The binder covers a patch where several helices of the target meet exposed loops, with hydrophobic side chains lying beside arginines and one acidic residue. The target is a SUF system NifU family Fe-S cluster assembly protein from Lactobacillales, and the sequence shown may be only one domain of it. Proteins of this family act as scaffolds on which iron-sulfur clusters are built.

Target sequence: MGLSKLNQLYRYVIMEHNEHPQHFGLKETENSYLIEMHNPSCGDEITVELIFDQDKQYIEETRFTGQGCAISKASASMMTQVFQGIALEEAKRRADLFSQMVLGQEGDYSSLGDAAILEVVQTFPARINCATLAWKAVQNFDETSSDTHRREEIK

Starting binder, a three-helix minibinder: QDEEREREILFRMFEDLWIQLMIGAAEAKEMDDELREEFRSIEGKLEEVDEEFRRLRIGEDFDVEEFRELLRRIEEAFEEFLERLEEEQ

Predicted starting complex, target first:
Amino acid sequence: MGLSKLNQLYRYVIMEHNEHPQHFGLKETENSYLIEMHNPSCGDEITVELIFDQDKQYIEETRFTGQGCAISKASASMMTQVFQGIALEEAKRRADLFSQMVLGQEGDYSSLGDAAILEVVQTFPARINCATLAWKAVQNFDETSSDTHRREEIK
Amino acid sequence: QDEEREREILFRMFEDLWIQLMIGAAEAKEMDDELREEFRSIEGKLEEVDEEFRRLRIGEDFDVEEFRELLRRIEEAFEEFLERLEEEQ
Repeated sequence: MGLSKLNQLYRYVIMEHNEHPQHFGLKETENSYLIEMHNPSCGDEITVELIFDQDKQYIEETRFTGQGCAISKASASMMTQVFQGIALEEAKRRADLFSQMVLGQEGDYSSLGDAAILEVVQTFPARINCATLAWKAVQNFDETSSDTHRREEIK
Repeated sequence: QDEEREREILFRMFEDLWIQLMIGAAEAKEMDDELREEFRSIEGKLEEVDEEFRRLRIGEDFDVEEFRELLRRIEEAFEEFLERLEEEQ
């Protein structure tokens, strides 16, 4: 119906993540940190849960819940897979990389998995905050804080 | 209830259309200037609907008939664009 076969696949992947998101729902374990992210421009709200190992060095699991546009939810879903089992500092680096990608900077985005599809967002500045909402929770995460539940707004 | 179901259907249609247009932007970069300008016109219409949609999501009720008509107009423009894209190939 007009779009290339590759772009039809990308559309399918994005819609699948939106309708059947990965790691949707919070567990709230003893090692959980909750970050509520709010996009004041459109009212999107995503709560990201980071579940760490005992030393708070590795992310054993990322989960999320919330309400938002398809891009916000799909991006959060993709992010949970990208952070599986990696060091917190690597997750922060990947969150920075994701932001660079949707802002149109060139680079190697292979570490972003399915989320690399969202590179297309760069042509629609109004949707950049939708795409980055969940990732900002990790990018800005303060591992030295004892606060296990924070609320933040995307700038 | 029927209105709530209709709103859900319309939101899903809007998100799907938005995703198609966003992905289609990559193909527009490889087009001649006339097609690229036409695509930008469709983008502009979608951004107008997107701004209206954001206001409605911030806790305002929305007019189902008005939203349906906005989506219909964008769908028609996009289908015309896709038809012309095929003619240029």

On the target, Asn7, Tyr10, Arg11, Ile14 and Met15 line one helix. Ile117, Val120, Val121, Thr123 and Arg127 line the C-terminal part of the site, with Phe124 among them. Cys42, Gly68 and Cys69 sit in loops, and Asp44 in a strand.

The binder's first helix supplied most of the starting interface. Its Ile19, Met22 and Ile23 met the hydrophobic surface, while Asp16 formed a salt bridge with target Arg11. From the second helix, Asp50 paired with target Arg127. The third helix made only a light contact near the target's N-terminus.

All structures and binding outcomes here were computed by a prediction model; no assay has tested them. Below, "the template" means the best design so far, and each new design was compared with it.

### Isoleucine 23 to phenylalanine

Position 23 is on the binder's first helix, where isoleucine touched target Asn7, Tyr10 and Arg11. The mutation put an aromatic ring there. The new design was predicted to bind better than the starting binder and became the template. Phe23 kept the old contacts and added target Leu3, Ile14 and Val120. The larger side chain probably covered more of the hydrophobic surface.

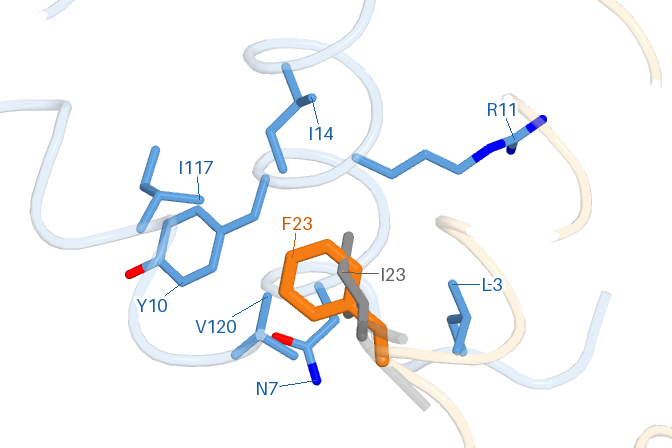
Isoleucine 23 (gray) to phenylalanine (orange), with target residues including Asn7, Tyr10, Arg11, Ile14 and Val120 in blue. Dashes in these pictures mark polar contacts in a single prediction; the text counts only contacts that most of the models share.

### Tryptophan 18 to glutamate, glutamate 43 to lysine, leucine 82 to glutamate

Trp18, on the first helix, lay against target Phe124 and Arg127. Glu43, on the second, had no lasting contact with the target, and Leu82, on the third, just brushed Gly2. All three mutations arrived together. Predicted affinity was higher, and all three were carried forward. Glu18 still lay along Phe124 and Arg127 and now formed a salt bridge with the arginine, although binder Glu15 lost its own. The side chain of Lys43 hydrogen-bonded to the backbone of target Thr123 and rested on Phe124. Opposite charge at Arg127 may have helped, but the three effects cannot be separated.

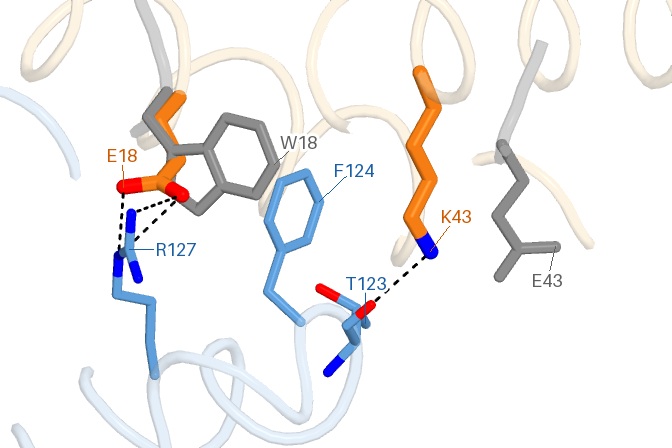
Tryptophan 18 to glutamate and glutamate 43 to lysine, near target Thr123, Phe124 and Arg127.

### Glutamate 18 to tyrosine, glutamate 27 to asparagine

Glu18 held its salt bridge to target Arg127. Glu27, further along the same helix, touched Leu3 and hydrogen-bonded with Ser4 and Asn7. This design changed both, and it was computed to be unfavorable against the template, which stayed as it was. Tyr18 still covered Phe124 and Arg127 but, being uncharged, could not form the salt bridge; Glu15 formed one with Arg127 instead. Asn27 merely grazed Asn7. Losing polar and charged contacts is a plausible cause, though the share of each mutation is unknown.

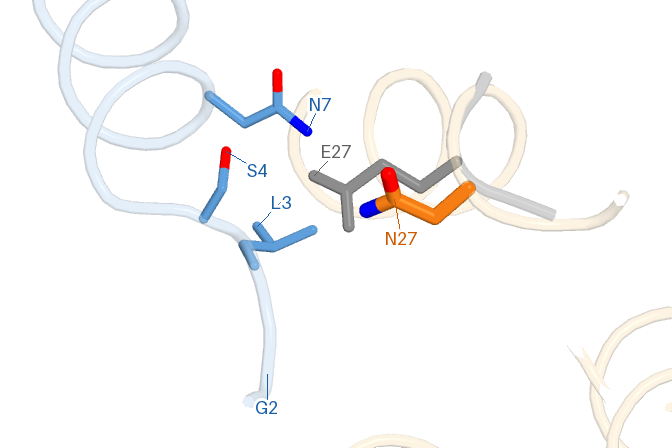
Glutamate 27 to asparagine, with target Gly2, Leu3, Ser4 and Asn7.

### Glutamate 87 to alanine

Glu87 is near the end of the third helix and had no lasting contact with the target. The mutation removed its charge and most of its side chain. Predicted affinity was essentially unchanged, and the template was kept. Ala87 did not touch the target either, which fits a position outside the interface.

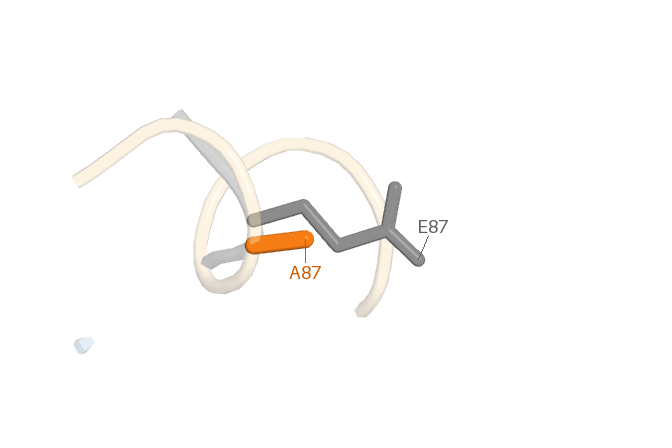
Glutamate 87 to alanine, with no target residue close enough to be drawn.

### Arginine 12 to tyrosine

Arg12, early in the first helix, made only a glancing contact with target Glu19. Tyrosine replaced its positive charge with an aromatic ring. The design was predicted to bind about as well as the template, which was retained. Tyr12 turned to target Met15, and binder Phe78 came to rest on Leu3. One weak contact was probably exchanged for another of similar worth.

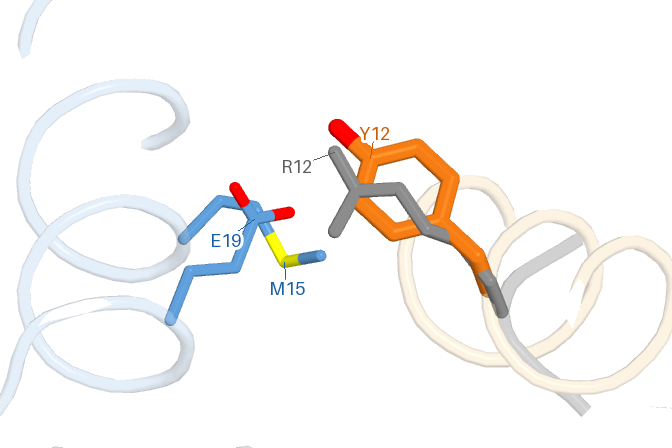
Arginine 12 to tyrosine, with target Met15 and Glu19.

### Glutamate 18 to aspartate, arginine 57 to tyrosine

Glu18 both covered target Phe124 and paired with Arg127. Arg57, on the second helix, formed a salt bridge with target Asp44 and a side-chain hydrogen bond to the backbone of Cys42. The two mutations shortened the first side chain and took the charge from the second. Predicted affinity fell sharply, so neither was kept. Asp18 held its salt bridge but no longer covered Phe124. Tyr57 lay against Gln67 and hydrogen-bonded to the backbone of Gly68. Tyrosine cannot replace arginine's charge opposite Asp44, which may explain part of the drop, but the pair was not separated here.

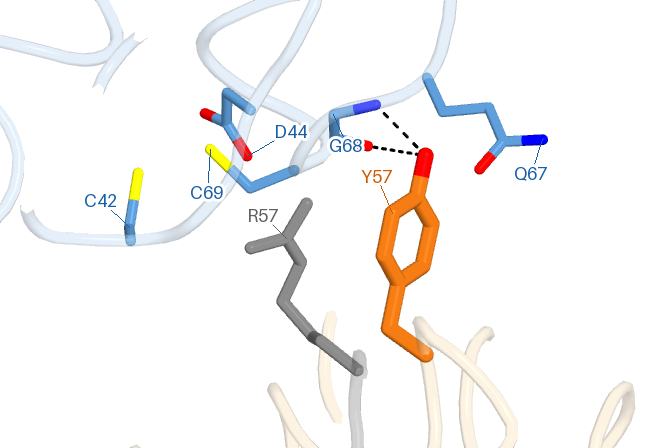
Arginine 57 to tyrosine, with target Cys42, Asp44, Gln67, Gly68 and Cys69.

### Glutamate 27 to arginine

The template still had Glu27, with its contact to target Leu3 and hydrogen bonds to Ser4 and Asn7. This mutation reversed the charge. The design was computed to be favorable and became the new template. Yet Arg27 only skimmed Asn7, and Arg57 lost its salt bridge with Asp44 and its hydrogen bond at Cys42. The contacts do not explain the gain.

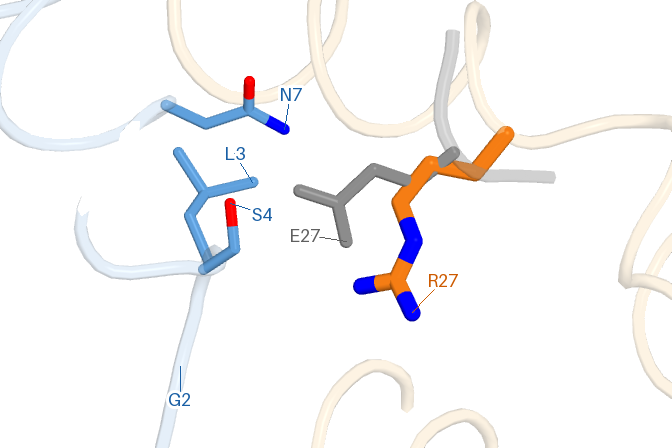
Glutamate 27 to arginine, with target Gly2, Leu3, Ser4 and Asn7.

### Phenylalanine 53 to tyrosine, arginine 54 to isoleucine

Both positions are on the second helix. Phe53 had no lasting target contact, while Arg54 sat close to target Arg127, like charge facing like. The double mutation was predicted to bind better, and both changes joined the template. Tyr53 lightly touched Cys69, Ala70 and Arg127, and Ile54 settled on Cys42. Arg57 regained its salt bridge with Asp44 and also reached Gly68 and Cys69. Removing a positive charge near Arg127 probably helped, though tyrosine 53 may have contributed too.

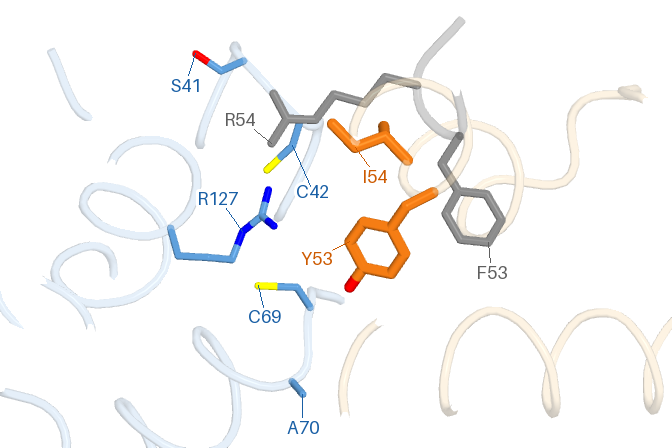
Phenylalanine 53 to tyrosine and arginine 54 to isoleucine, near target Ser41, Cys42, Cys69, Ala70 and Arg127, with the old binder laid onto the new pose.

### Phenylalanine 14 to leucine, glutamine 20 to methionine

On the first helix, Phe14 made a faint contact with target Arg127, and Gln20 lay against Arg11. The mutations replaced an aromatic side chain with an aliphatic one and a polar side chain with a hydrophobic one. This design was predicted to bind far worse, and the template stood. Leu14 lost the faint contact, while Met20 still covered Arg11. Glu18 no longer lay along Arg127, though it kept its salt bridge, and Arg57 let go of Cys69. These small shifts do not account for so large a fall.

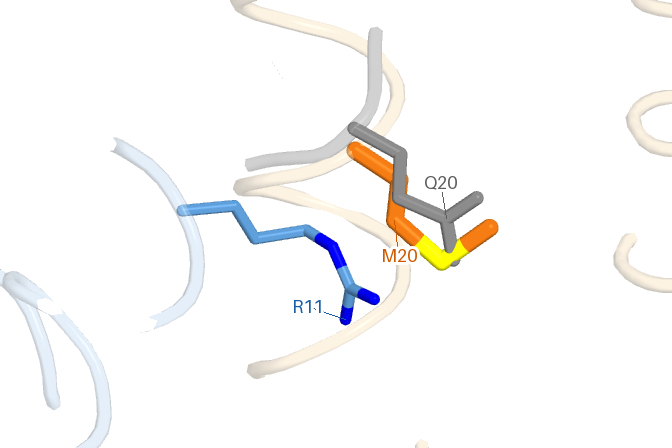
Glutamine 20 to methionine, with target Arg11.

### Glycine 24 to alanine, phenylalanine 62 to valine

Gly24 is in the first helix and Phe62 in a loop of the binder; neither touched the target. One mutation added a methyl group, and the other replaced a ring with a smaller side chain. Predicted affinity rose, and both mutations entered the template. Neither new residue reached the target, so direct contacts do not explain the gain. Alanine suits a helix better than glycine, so a steadier binder is one possibility.

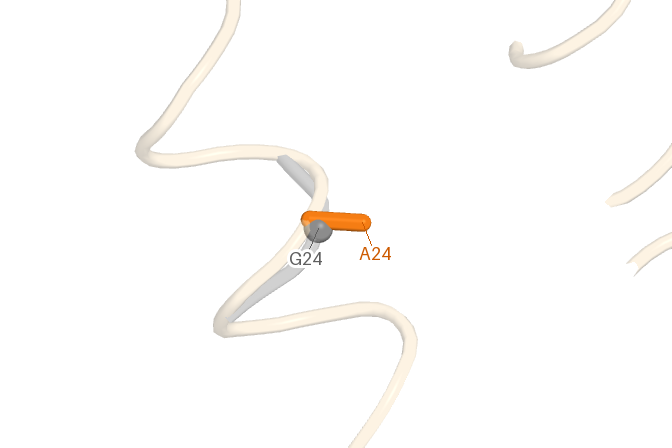
Glycine 24 to alanine, with no target residue close enough to be drawn.

### Aspartate 50 to tyrosine

Asp50, on the second helix, held a salt bridge with target Arg127. Tyrosine offered an aromatic surface instead of a negative charge. Against the template, predicted affinity was lower, and aspartate was kept. Tyr50 lay on Arg127 without the salt bridge. Elsewhere, Glu15 lost its hydrogen bond to the backbone of target Ala70, and Phe23 no longer reached Ile117. The lost charge pairing is the likeliest reason.

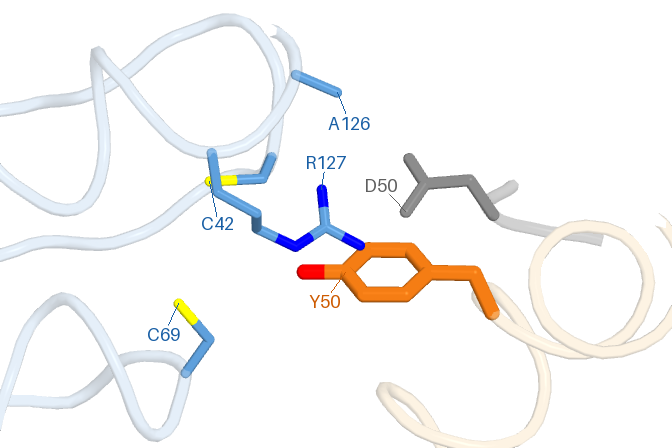
Aspartate 50 to tyrosine, with target Cys42, Cys69, Ala126 and Arg127.

### Phenylalanine 23 to glutamine, tyrosine 53 to arginine

By now Phe23 touched target Asn7, Tyr10, Arg11, Ile14, Ile117 and Val120, while Tyr53 brushed Cys69, Ala70 and Arg127. The mutations made the first position polar and the second positively charged. The result was computed to be strongly unfavorable, and neither was adopted. Gln23 kept Asn7 and Tyr10 and hydrogen-bonded to the backbone of Arg11, but lost Ile14, Ile117 and Val120. Arg53 sat near Arg127, which has the same charge. A polar side chain probably suits the hydrophobic surface at position 23 poorly, though arginine 53 may share the blame.

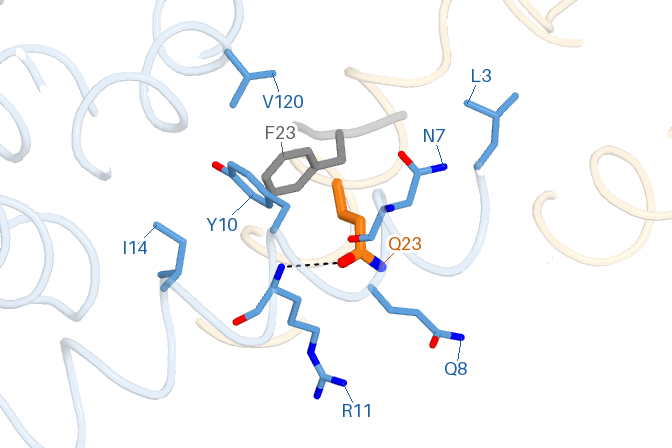
Phenylalanine 23 to glutamine, with target residues including Asn7, Tyr10, Arg11, Ile14 and Val120.

### Glutamate 8 to alanine, isoleucine 19 to valine, leucine 56 to valine

Only Ile19 of these three touched the target, resting on Arg11, Ile14 and Ile71. Glu8 lies earlier on the first helix and Leu56 on the second. All three side chains became smaller. The design was predicted to bind worse, leaving the template in place. Val19 kept Arg11 and Ile14 but lost Ile71, Phe23 lost Ile117, and Ile54 lost Cys42. Valine's smaller size may have opened a gap at Ile71, but the other two mutations cannot be excluded.

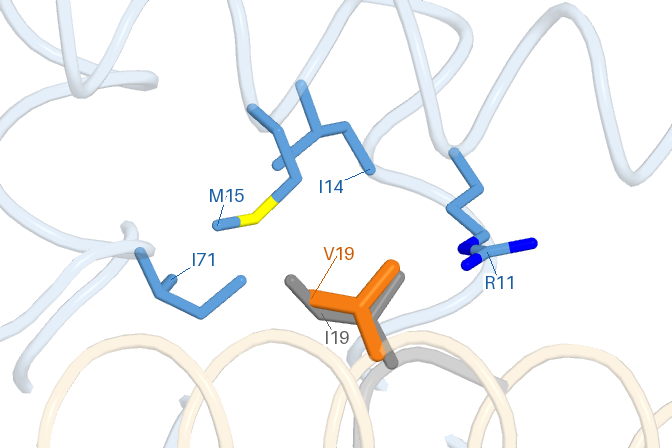
Isoleucine 19 to valine, with target Arg11, Ile14, Met15 and Ile71.

### Tyrosine 53 to tryptophan

Tyr53 made light contacts with target Cys69, Ala70 and Arg127. Tryptophan kept the aromatic character and added bulk. Predicted affinity fell, and tyrosine remained in the template. Trp53 lay more firmly on Cys69 and Arg127, but Arg57 lost its contact with Gly68. The larger side chain may have crowded its surroundings.

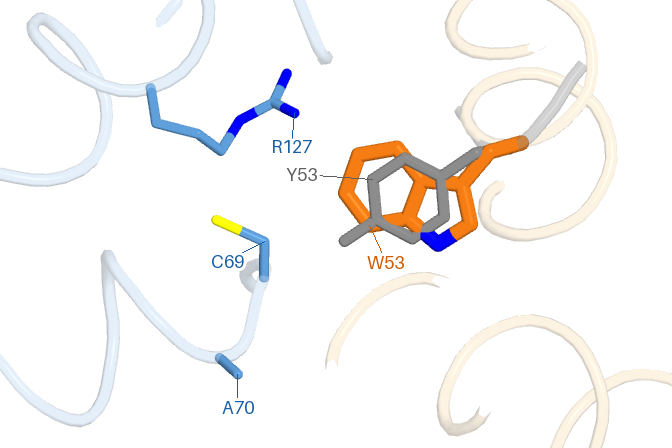
Tyrosine 53 to tryptophan, with target Cys69, Ala70 and Arg127.

### Isoleucine 19 to tryptophan, phenylalanine 23 to leucine

These neighbors on the first helix shared target Arg11 and Ile14; Ile19 also met Ile71, and Phe23 reached Asn7, Tyr10, Ile117 and Val120. One mutation enlarged its side chain, and the other gave up a ring. The pair was computed to be unfavorable, and the template did not change. Trp19 spread over Tyr10, Arg11, Ile14, Ile71, Ile117, Leu118 and Val120 and hydrogen-bonded to the backbone of Tyr10. Leu23 kept only Asn7, Tyr10 and Val120, and Met22 lost Ile71. Tryptophan's added contacts evidently did not make up for what else changed.

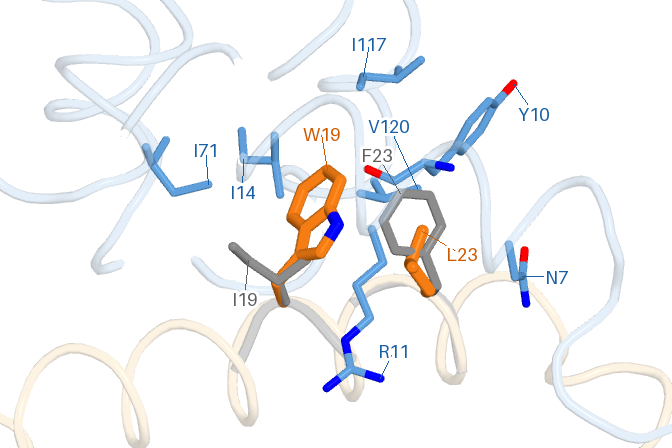
Isoleucine 19 to tryptophan and phenylalanine 23 to leucine, with target residues including Tyr10, Arg11, Ile14, Ile71 and Val120.

### Phenylalanine 23 to leucine, aspartate 50 to methionine

Phe23 still covered the hydrophobic surface around target Ile14, Ile117 and Val120, and Asp50 still paired with Arg127. Leucine and methionine replaced them together. Predicted affinity was far lower, and both mutations were dropped. Leu23 lost Ile14 and Ile117, though its backbone hydrogen-bonded to Asn7. Met50 touched Arg127 but has no charge to pair with it. Weaker hydrophobic cover and the missing salt bridge could both have contributed.

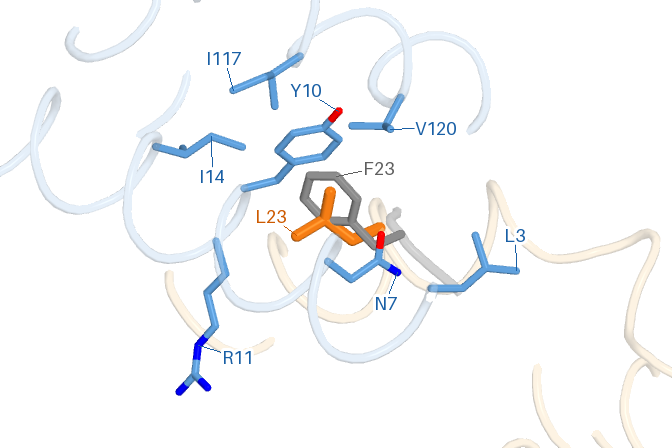
Phenylalanine 23 to leucine, with target residues including Asn7, Tyr10, Arg11, Ile14, Ile117 and Val120.

### Arginine 57 to phenylalanine

Arg57 formed a salt bridge with target Asp44 and lay against Gly68 and Cys69. This single mutation put a hydrophobic ring in its place. The design was predicted to bind much worse than the template, and arginine was kept. Phe57 touched only Gly68. Losing the positive charge opposite Asp44 is the likely reason.

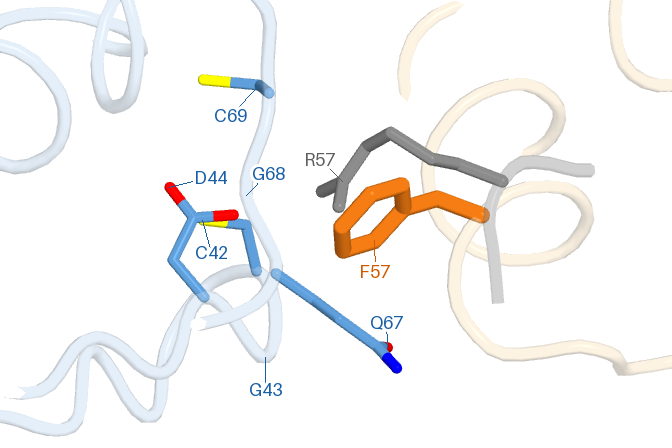
Arginine 57 to phenylalanine, with target residues including Cys42, Asp44, Gly68 and Cys69.

### The best design and what this target wants

The best design overall was the one that introduced alanine 24 and valine 62, on top of the mutations carried forward before it. Its predicted affinity was far higher than that of the starting binder.

Final binder: QDEEREREILFRMFEDLEIQLMFAAARAKEMDDELREEFRSIKGKLEEVDEEYIRLRIGEDVDVEEFRELLRRIEEAFEEFEERLEEEQ

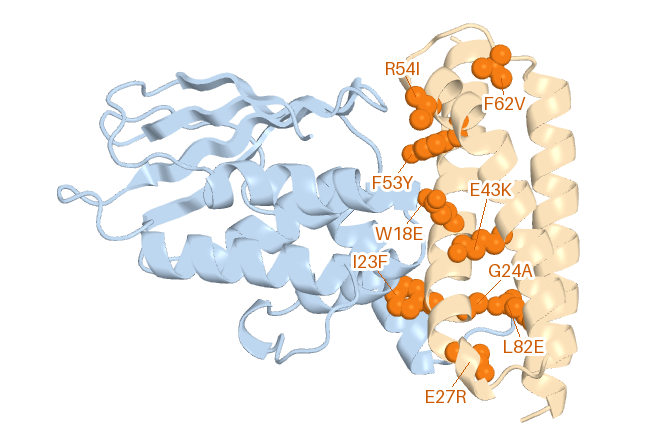
The whole final complex, with the target in pale blue, the binder in pale orange and the side chains that differ from the start as orange spheres.

The predictions favor a large aromatic side chain at position 23, over the target's Tyr10, Ile14, Ile117 and Val120. Phenylalanine beat isoleucine on its own; leucine and glutamine appeared only in poorer designs, always beside another mutation. At position 19, isoleucine is the safest choice, since valine and tryptophan also did poorly in company.

Around target Arg127, the predictions favor negative charge. Aspartate 50 is better supported than tyrosine, which was tested alone. Glutamate 18 is also favored, though every change there came with others. Positive charge is best avoided at 54, where isoleucine did well alongside tyrosine 53. At 53, tyrosine was preferred to the bulkier tryptophan.

Near target Asp44, arginine 57 should stay: phenylalanine alone was costly, and tyrosine was part of another steep loss. Lysine 43 and arginine 27 are also favored, the first from a group of mutations and the second without a clear contact to explain it. Positions 12 and 87 appear tolerant of the single changes tried. The gain with alanine 24 and valine 62 is a reminder that residues away from the target can matter too.